# Side-chain swaps in a minibinder against aldehyde-activating protein

Target, aldehyde-activating protein (possibly one domain of it): MADEGGPITLPQTGGCLCGAVRYEITRPPLAAYTCHCTACQRLTGSAFSAAFVIAAEACRFTGGEVQALQRPADSGRVVTRWVCRGCGTWICNGARPGTAAAGSLVVVRAGTLDDTAWLRPTAHFWTRSAQPWVILPEGDARFETQPEDGLAWLRSVAGHPPQGQGPSPG

Starting minibinder: GEEVRKEVAELLKRAYGAGPEERKKLIERAVEIAVKSGDKEAMFQTAIFIVENDPDVSLHQIAARLFEQAR

Here is the predicted structure of the unmutated complex.
């Protein structure tokens, strides 16, 4: 690719597998990254989750209904996944786009974009648990962990090494 | 540098398990350290932690600024 910095056409669009849920983004993402923690591997059924961060006011649902899946956290933290009610595609985390307070950020699953070719994750989290075959581009930011204590609750602590365990990915 | 990233990681580790008030204080300290040092990786790590782990709007506004500074 000769020109990685070329402009993208806005809006960009995306949605779920079955086509019921649709969204658009009206500004470029603030960041794109992957997470290789074992929770993300399980949640996606993949080697890692790829995501981008965008201002909530720049991302709106243009069709369909999402369902909130919430997990209470020990520290009072609440993590909400928004999935398509019909097919279960995981669209985003956090506050629902279009209804969040001004200034909120939304984390969107990068694979739900209609055109995925323009998005290039440049940071990679939980590389300690990354599947060995995954090769990350030289020069990208790499973080072996997020706070490790945070993963213990996602896995039963029985039978796991102390390092790399936690209730959730960072 | 690496010392800054280690210190930020320790603060975020504590923040992950803390209640809302202590978590916010620890995150804000991580932000202060990352910004004062100019370490872009520490800024990015802190911003991602915020968006993944805390719905507080004031923290999200900080995270947005960190993402812009870390570019």
């Amino acid at each position: 690719m000769a020109d990685e910095g070329g402009p993208i056409t806005l809006p960009q669009t995306g949605g779920c597998l079955c086509g019921a849920v649709r969204y658009e983004i009206t500004r470029p993402p603030l960041a794109a990254y992957t997470c290789h923690c074992t929770a993300c591997q399980r949640l996606t059924g993949s080697a890692f989750s790829a995501a981008f961060v965008i201002a909530a006011e720049a991302c709106r649902f243009t069709g369909g209904e999402v369902q909130a899946l919430q997990r209470p956290a020990d520290s009072g933290r609440v993590v909400t996944r928004w999935v398509c009610r019909g097919c279960g595609t995981w669209i985003c985390n956090g506050a629902r786009p279009g209804t969040a307070a001004a200034g909120s950020l939304v984390v969107v699953r990068a694979g739900t974009l209609d055109d995925t070719a323009w998005l290039r994750p440049t940071a990679h989290f939980w590389t300690r648990s990354a599947q060995p075959w995954v090769i990350l581009p030289e020069g990208d930011a790499r973080f072996e962990t997020q706070p490790e204590d945070g993963l213990a609750w996602l896995r039963s602590v029985a039978g796991h090494p102390p390092q790399g365990q936690g209730p959730s990915p960072g | 540098g690496e010392e800054v990233r280690k210190e930020v990681a320790e603060l975020l580790k504590r923040a992950y398990g803390a209640g809302p008030e202590e978590r916010k204080k620890l995150i804000e300290r991580a932000v202060e350290i990352a910004v004062k040092s100019g370490d872009k990786e520490a800024m990015f790590q802190t911003a991602i932690f915020i968006v993944e782990n805390d719905p507080d709007v004031s923290l999200h506004q900080i995270a947005a600024r960190l993402f812009e500074q870390a570019r």

The site combined a largely hydrophobic strand surface, including target Y33, V53, L105, V107 and F125, with loops carrying R77, G103 and P147. Binder helices 3 and 4 covered the strands, while helices 1 and 2 met the loops. All structures and outcomes here were computed, not measured in a lab. Each variant was built on and compared with the template, meaning the best design so far.

## 1. Y16I and Q61K

The prediction for Y16I with Q61K was a large setback. Binder Y16, in helix 1, had rested against target R77 and P147, and binder Q61, in helix 4, against target G103. The variant could not be placed reliably, and the two swaps' effects could not be separated. Both were dropped.

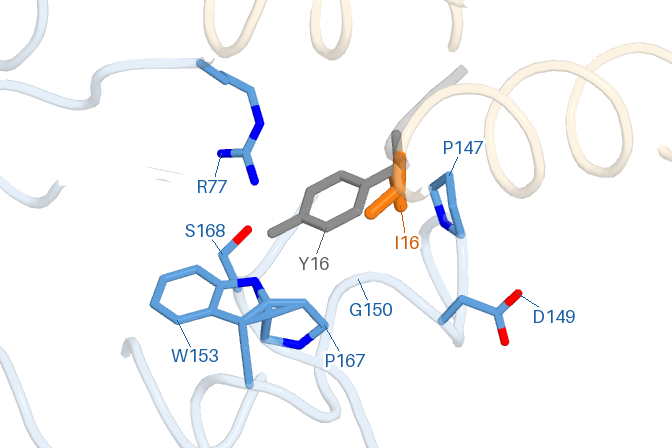
Y16I overlaid on the template's pose near target R77 and P147, with the old side chain gray, the new one orange and target residues blue. Here and below, any dashes link polar atoms that lie close in one sampled model; the text counts only contacts that most of the models share.

## 2. E52F

In the modelled complex, E52F bound less favorably than the template and was set aside. Binder E52, in helix 3, had touched and hydrogen-bonded to target Y33. Phenylalanine cannot make that bond, which may explain the loss, although the variant's placement was uncertain.

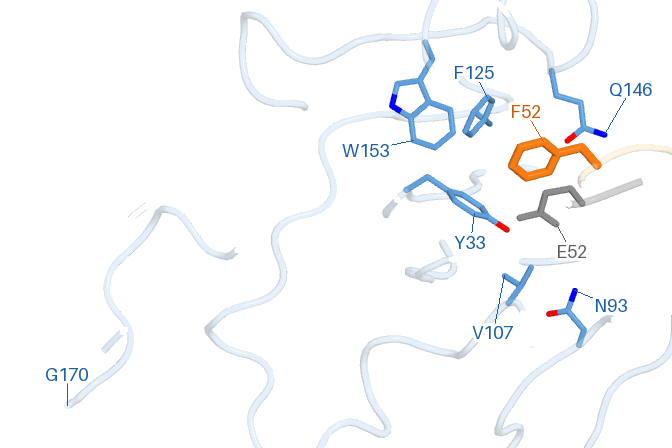
E52F with target Y33, N93, V107 and F125.

## 3. A18L and I48S

A18L with I48S was predicted to be strongly affinity-lowering and was not kept. Binder loop residue A18 had only grazed target S75, whereas binder I48, in helix 3, had lain against target Y33 and F125. No dependable pose emerged. Losing hydrophobic cover over those rings was a plausible cause, but serine was not tested alone.

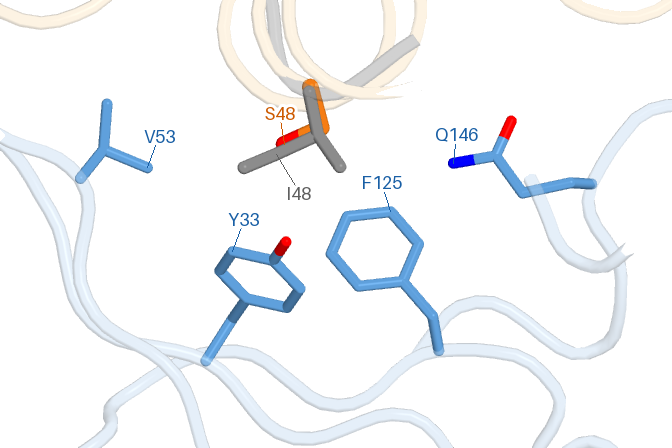
I48S overlaid on the template's pose, with target Y33, V53, F125 and Q146.

## 4. G19Q

G19Q left predicted binding essentially unchanged, and the template stayed. This binder loop position had skimmed target S75, and glutamine skimmed D74 as well. Elsewhere, binder Q45 met target F125 and binder E52 hydrogen-bonded to target N93, without a net benefit.

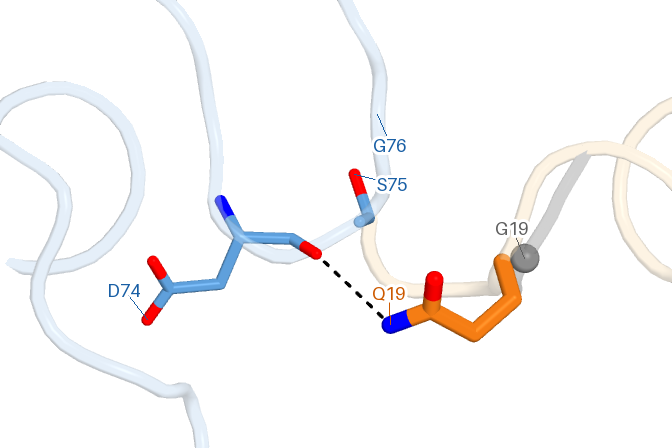
G19Q beside target D74, S75 and G76.

## 5. I48T

The I48T variant was computed to engage the target far less strongly than the template, and it was discarded. Isoleucine's fit against target Y33 and F125 gave way to an unresolved pose. Threonine keeps the branched shape but adds a hydroxyl, so this aromatic patch probably disfavored a polar group.

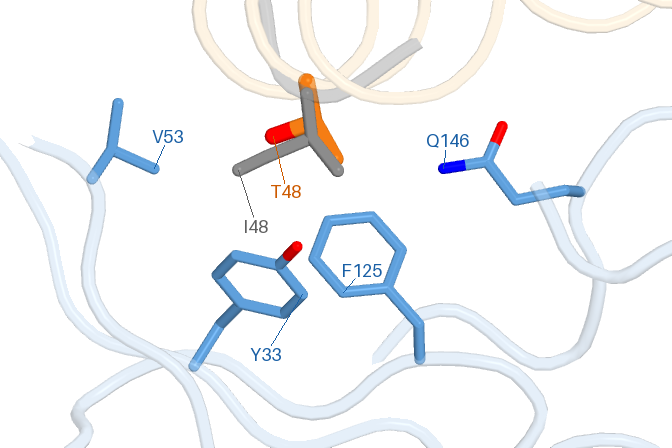
I48T overlaid on the template's pose, with target Y33, V53, F125 and Q146.

## 6. P55E

Carrying P55E, the binder was expected to attach more firmly, and this variant became the template. The proline, in the loop between helices 3 and 4, had made no consistent target contact. Glutamate reached target V78, V79 and G94 and hydrogen-bonded to both the backbone and side chain of T80, apparently extending the interface.

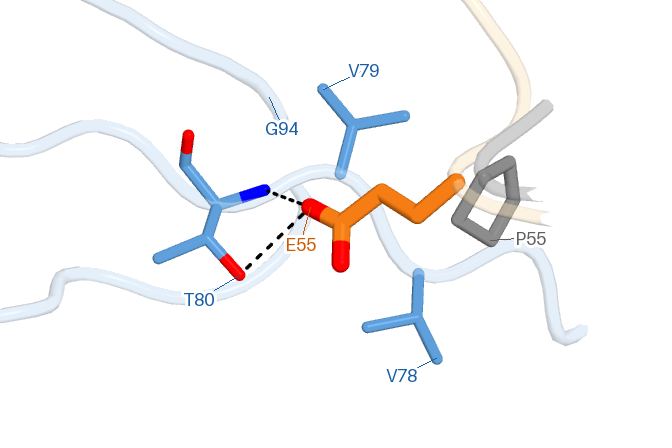
P55E with target V78, V79, T80 and G94.

## 7. A9E

The prediction for A9E was a neutral change, so the template stood. Alanine in binder helix 1 had brushed target P147, and glutamate brushed both T145 and P147. The longer, charged side chain seemed to find no firm partner.

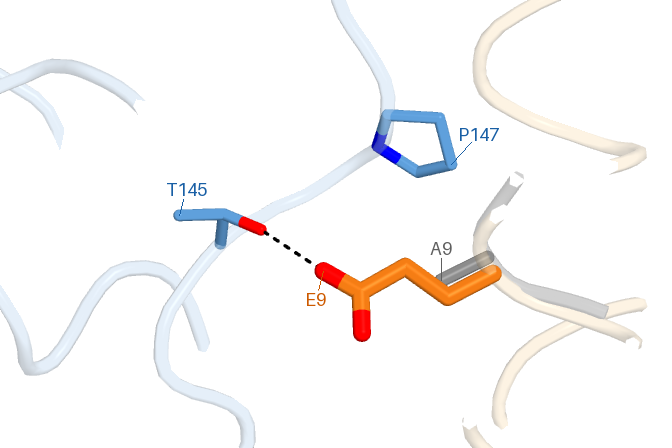
A9E near target T145 and P147.

## 8. I48V

In the modelled complex, I48V bound more favorably than the template and replaced it. Valine retained the contacts with target Y33 and F125. Binder E52 gained a hydrogen bond to target N93, while binder V51 lost touch with target V53.

The N93 bond had also appeared with the neutral G19Q, so it did not obviously explain the gain. Valine is nearly the size of threonine, suggesting that a smaller side chain suited this position provided it stayed nonpolar.

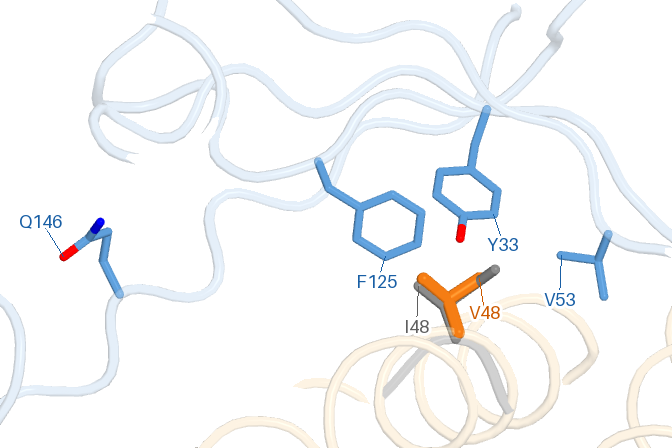
I48V with target Y33, V53, F125 and Q146.

## 9. R23T and V51N

R23T with V51N was predicted to lower affinity sharply, and neither swap was kept. Binder R23, in helix 2, had leaned on target R77 despite their like charges. Binder V51, in helix 3, had sat against target L105 and V107. Asparagine would plausibly suit that hydrophobic pair poorly, but with two swaps and no trustworthy pose, the cause remained open.

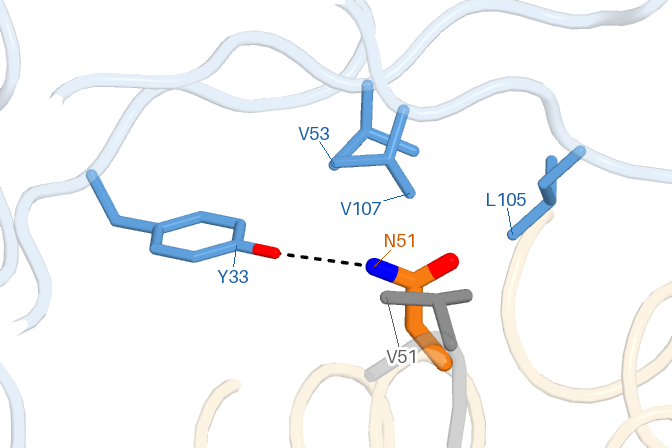
V51N with target Y33, V53, L105 and V107.

## 10. D39E

D39E left computed binding about where it was and was not adopted. Neither acidic side chain made lasting target contact from this binder loop. Binder E55 lost its contact with target V78 at no evident cost.

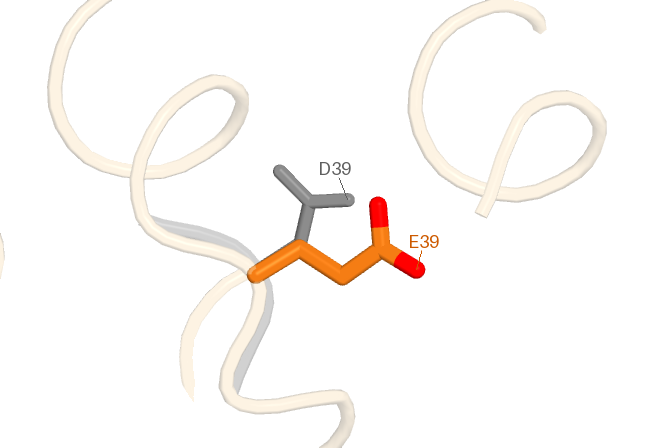
D39E, with no target residue close enough to be drawn.

## 11. R23K

The R23K variant was predicted to engage the target much more weakly than the template, so arginine stayed. It had lain against target R77, whereas the lysine variant had no well-defined placement. Both residues are positive, which suggested that arginine's reach or flat guanidinium group mattered. Such groups can stack despite sharing a charge.

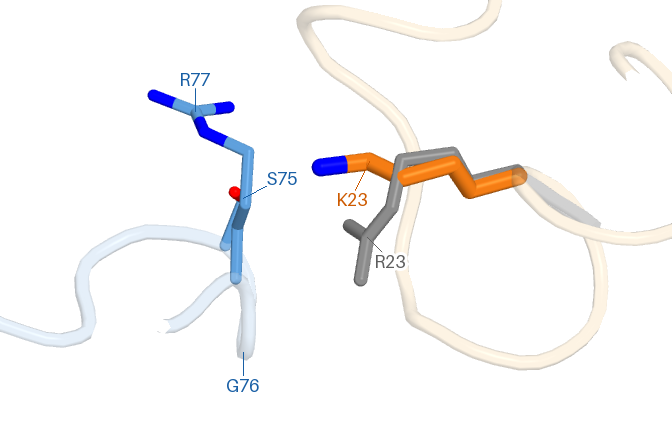
R23K overlaid on the template's pose, with target S75, G76 and R77.

## 12. V57Y

Carrying V57Y, the binder was expected to attach far less firmly, and the swap was rejected. Valine in helix 4 had contacted target G103, while tyrosine met G94 and A95. Binder E55 lost contact with target G94, binder E52 stopped packing against target Y33, and binder Y16 lost its backbone hydrogen bond to target R77. The bulky ring may have unsettled the wider interface.

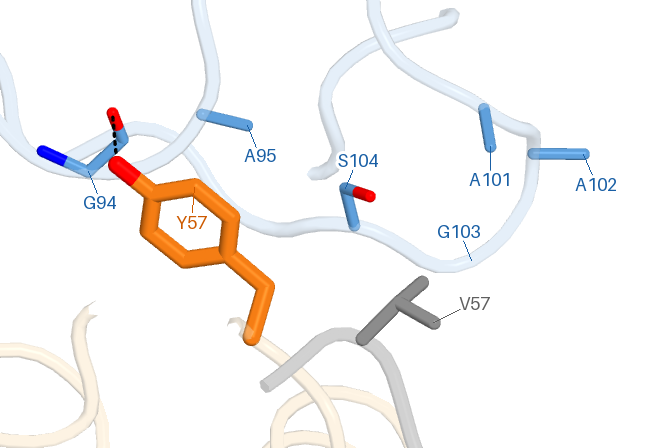
V57Y with target G94, A95 and G103.

## 13. E41Y

The prediction for E41Y was an improvement, making it the new template. Like glutamate, tyrosine in binder helix 3 lay against target A141 and F143, but its ring probably matched those nonpolar neighbors better. Binder F44 also reached target F143, and binder V51 regained target V53.

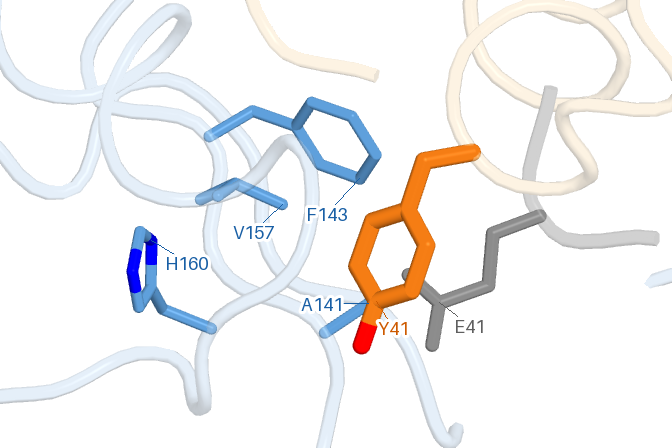
E41Y with target A141, F143, V157 and H160.

## 14. D54E

In the modelled complex, D54E bound about as favorably as the template and was not carried forward. Aspartate in this binder loop had lacked a steady target partner, and glutamate only just reached target R77. The pose shifted and binder F49 met target P147, with no overall gain.

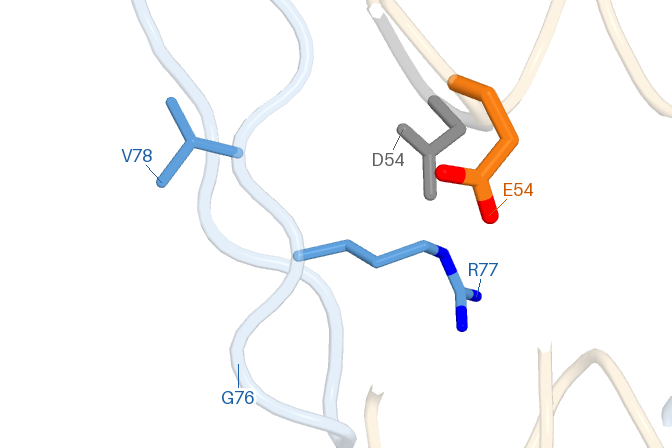
D54E near target G76, R77 and V78.

## 15. A9L and E55D

A9L with E55D was predicted to be affinity-enhancing, and both swaps entered the template. Where alanine had lacked steady contact, leucine in helix 1 settled against target P147, joined by binder L12, K13 and F49.

The shorter binder D55 gave up the hydrogen bonds to target T80 and only grazed V78 and G94, while binder V57 lost contact with target A101. Better packing around target P147 may have outweighed these losses, although neither swap was tested alone.

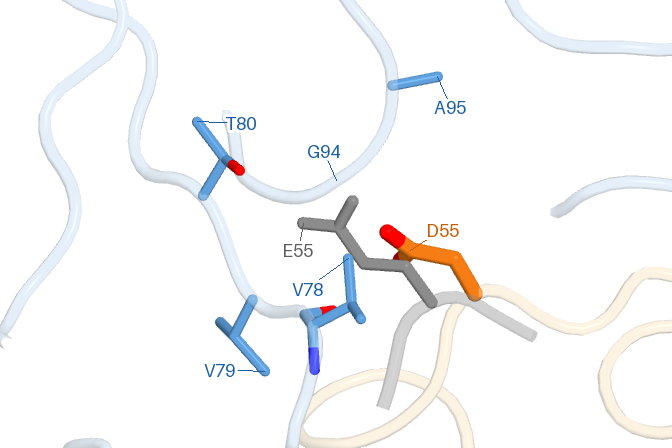
E55D with target V78, T80 and G94.

## 16. A64G

A64G made little difference to predicted binding, and alanine was retained. In binder helix 4 it had rested on target L105, whereas glycine made only glancing contact with L30 and L105. The methyl group appeared to contribute little.

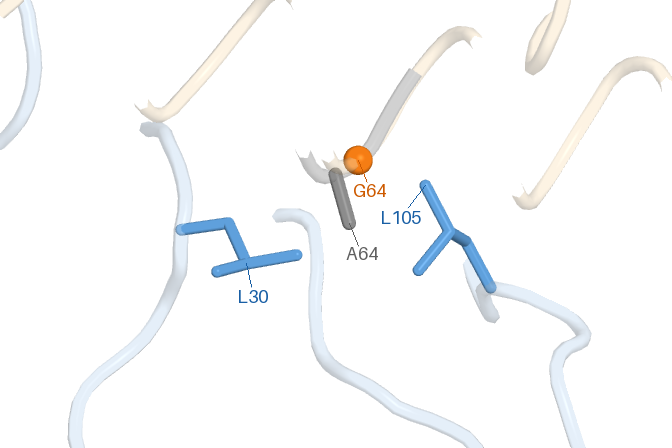
A64G beside target L30 and L105.

## 17. Y16Q

The Y16Q variant was computed to engage the target about as strongly as the template, which stayed in place. Glutamine kept the contact with target P147 but lost tyrosine's packing and hydrogen bond with R77. Binder N53 and Q61 also stopped packing against target R77 and G103, respectively.

New polar contacts may have compensated. Binder R23 formed a salt bridge with target D149, and binder N53 hydrogen-bonded to target R77 and the D149 backbone.

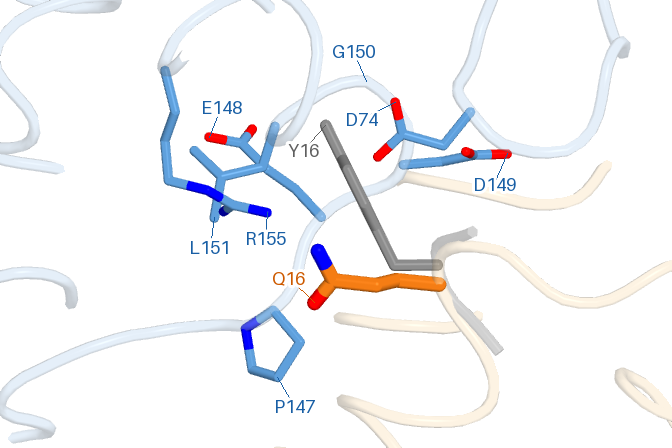
Y16Q with target P147, E148 and D149.

## 18. R23N and H60F

Carrying R23N and H60F, the binder was expected to attach much less firmly, and the pair was dropped. In helix 4, phenylalanine still contacted target S104 and L105 but could not reproduce histidine's hydrogen bond to the L105 backbone.

Binder position 23 traded packing against target R77 for a hydrogen bond, and binder N53 and D54 gained polar contacts with that arginine. Binder Y16, however, lost its hold on target R77 and P147. Either swap could have driven the decline.

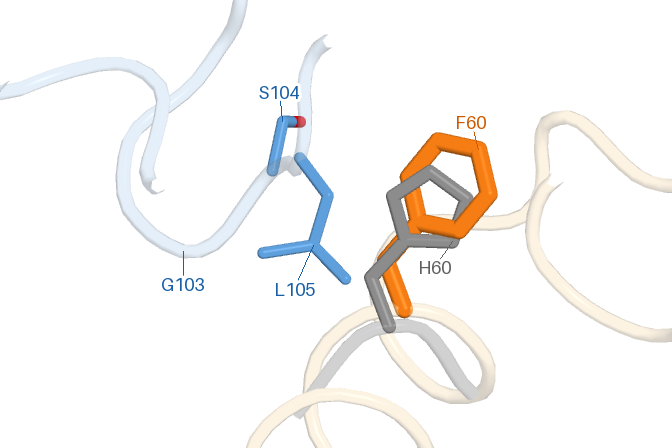
H60F with target G103, S104 and L105.

## The final design and what the target favors

The best design was variant 15, predicted to bind far better than the start. Its net swaps were A9L, E41Y, I48V and P55D.

Final sequence: GEEVRKEVLELLKRAYGAGPEERKKLIERAVEIAVKSGDKYAMFQTAVFIVENDDDVSLHQIAARLFEQAR

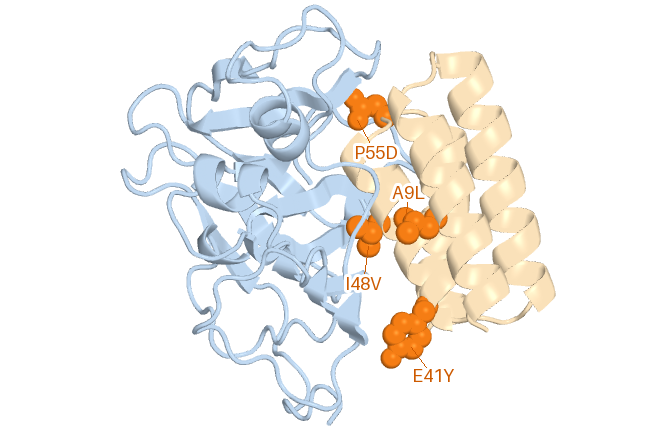
The whole final complex, with the target pale blue, the binder pale orange and side chains that differ from the start as orange spheres.

The predictions favored a nonpolar binder face over the target's strands: a compact valine at 48 against target Y33 and F125, and tyrosine at 41 against target A141 and F143. Binder F44, V51 and F67 completed that face, though none was tested alone. Among polar residues, they favored glutamate at 52, bonded to target Y33 and N93, and arginine at 23 beside target R77.

Paired swaps gave less certain support to leucine at binder position 9, against target P147, and histidine at 60, bonded to the target L105 backbone. An acidic residue suited position 55, while 16 accepted tyrosine or glutamine. The predictions argued against polar side chains at 48, phenylalanine at 52, a bulky ring at 57 and even the conservative lysine at 23.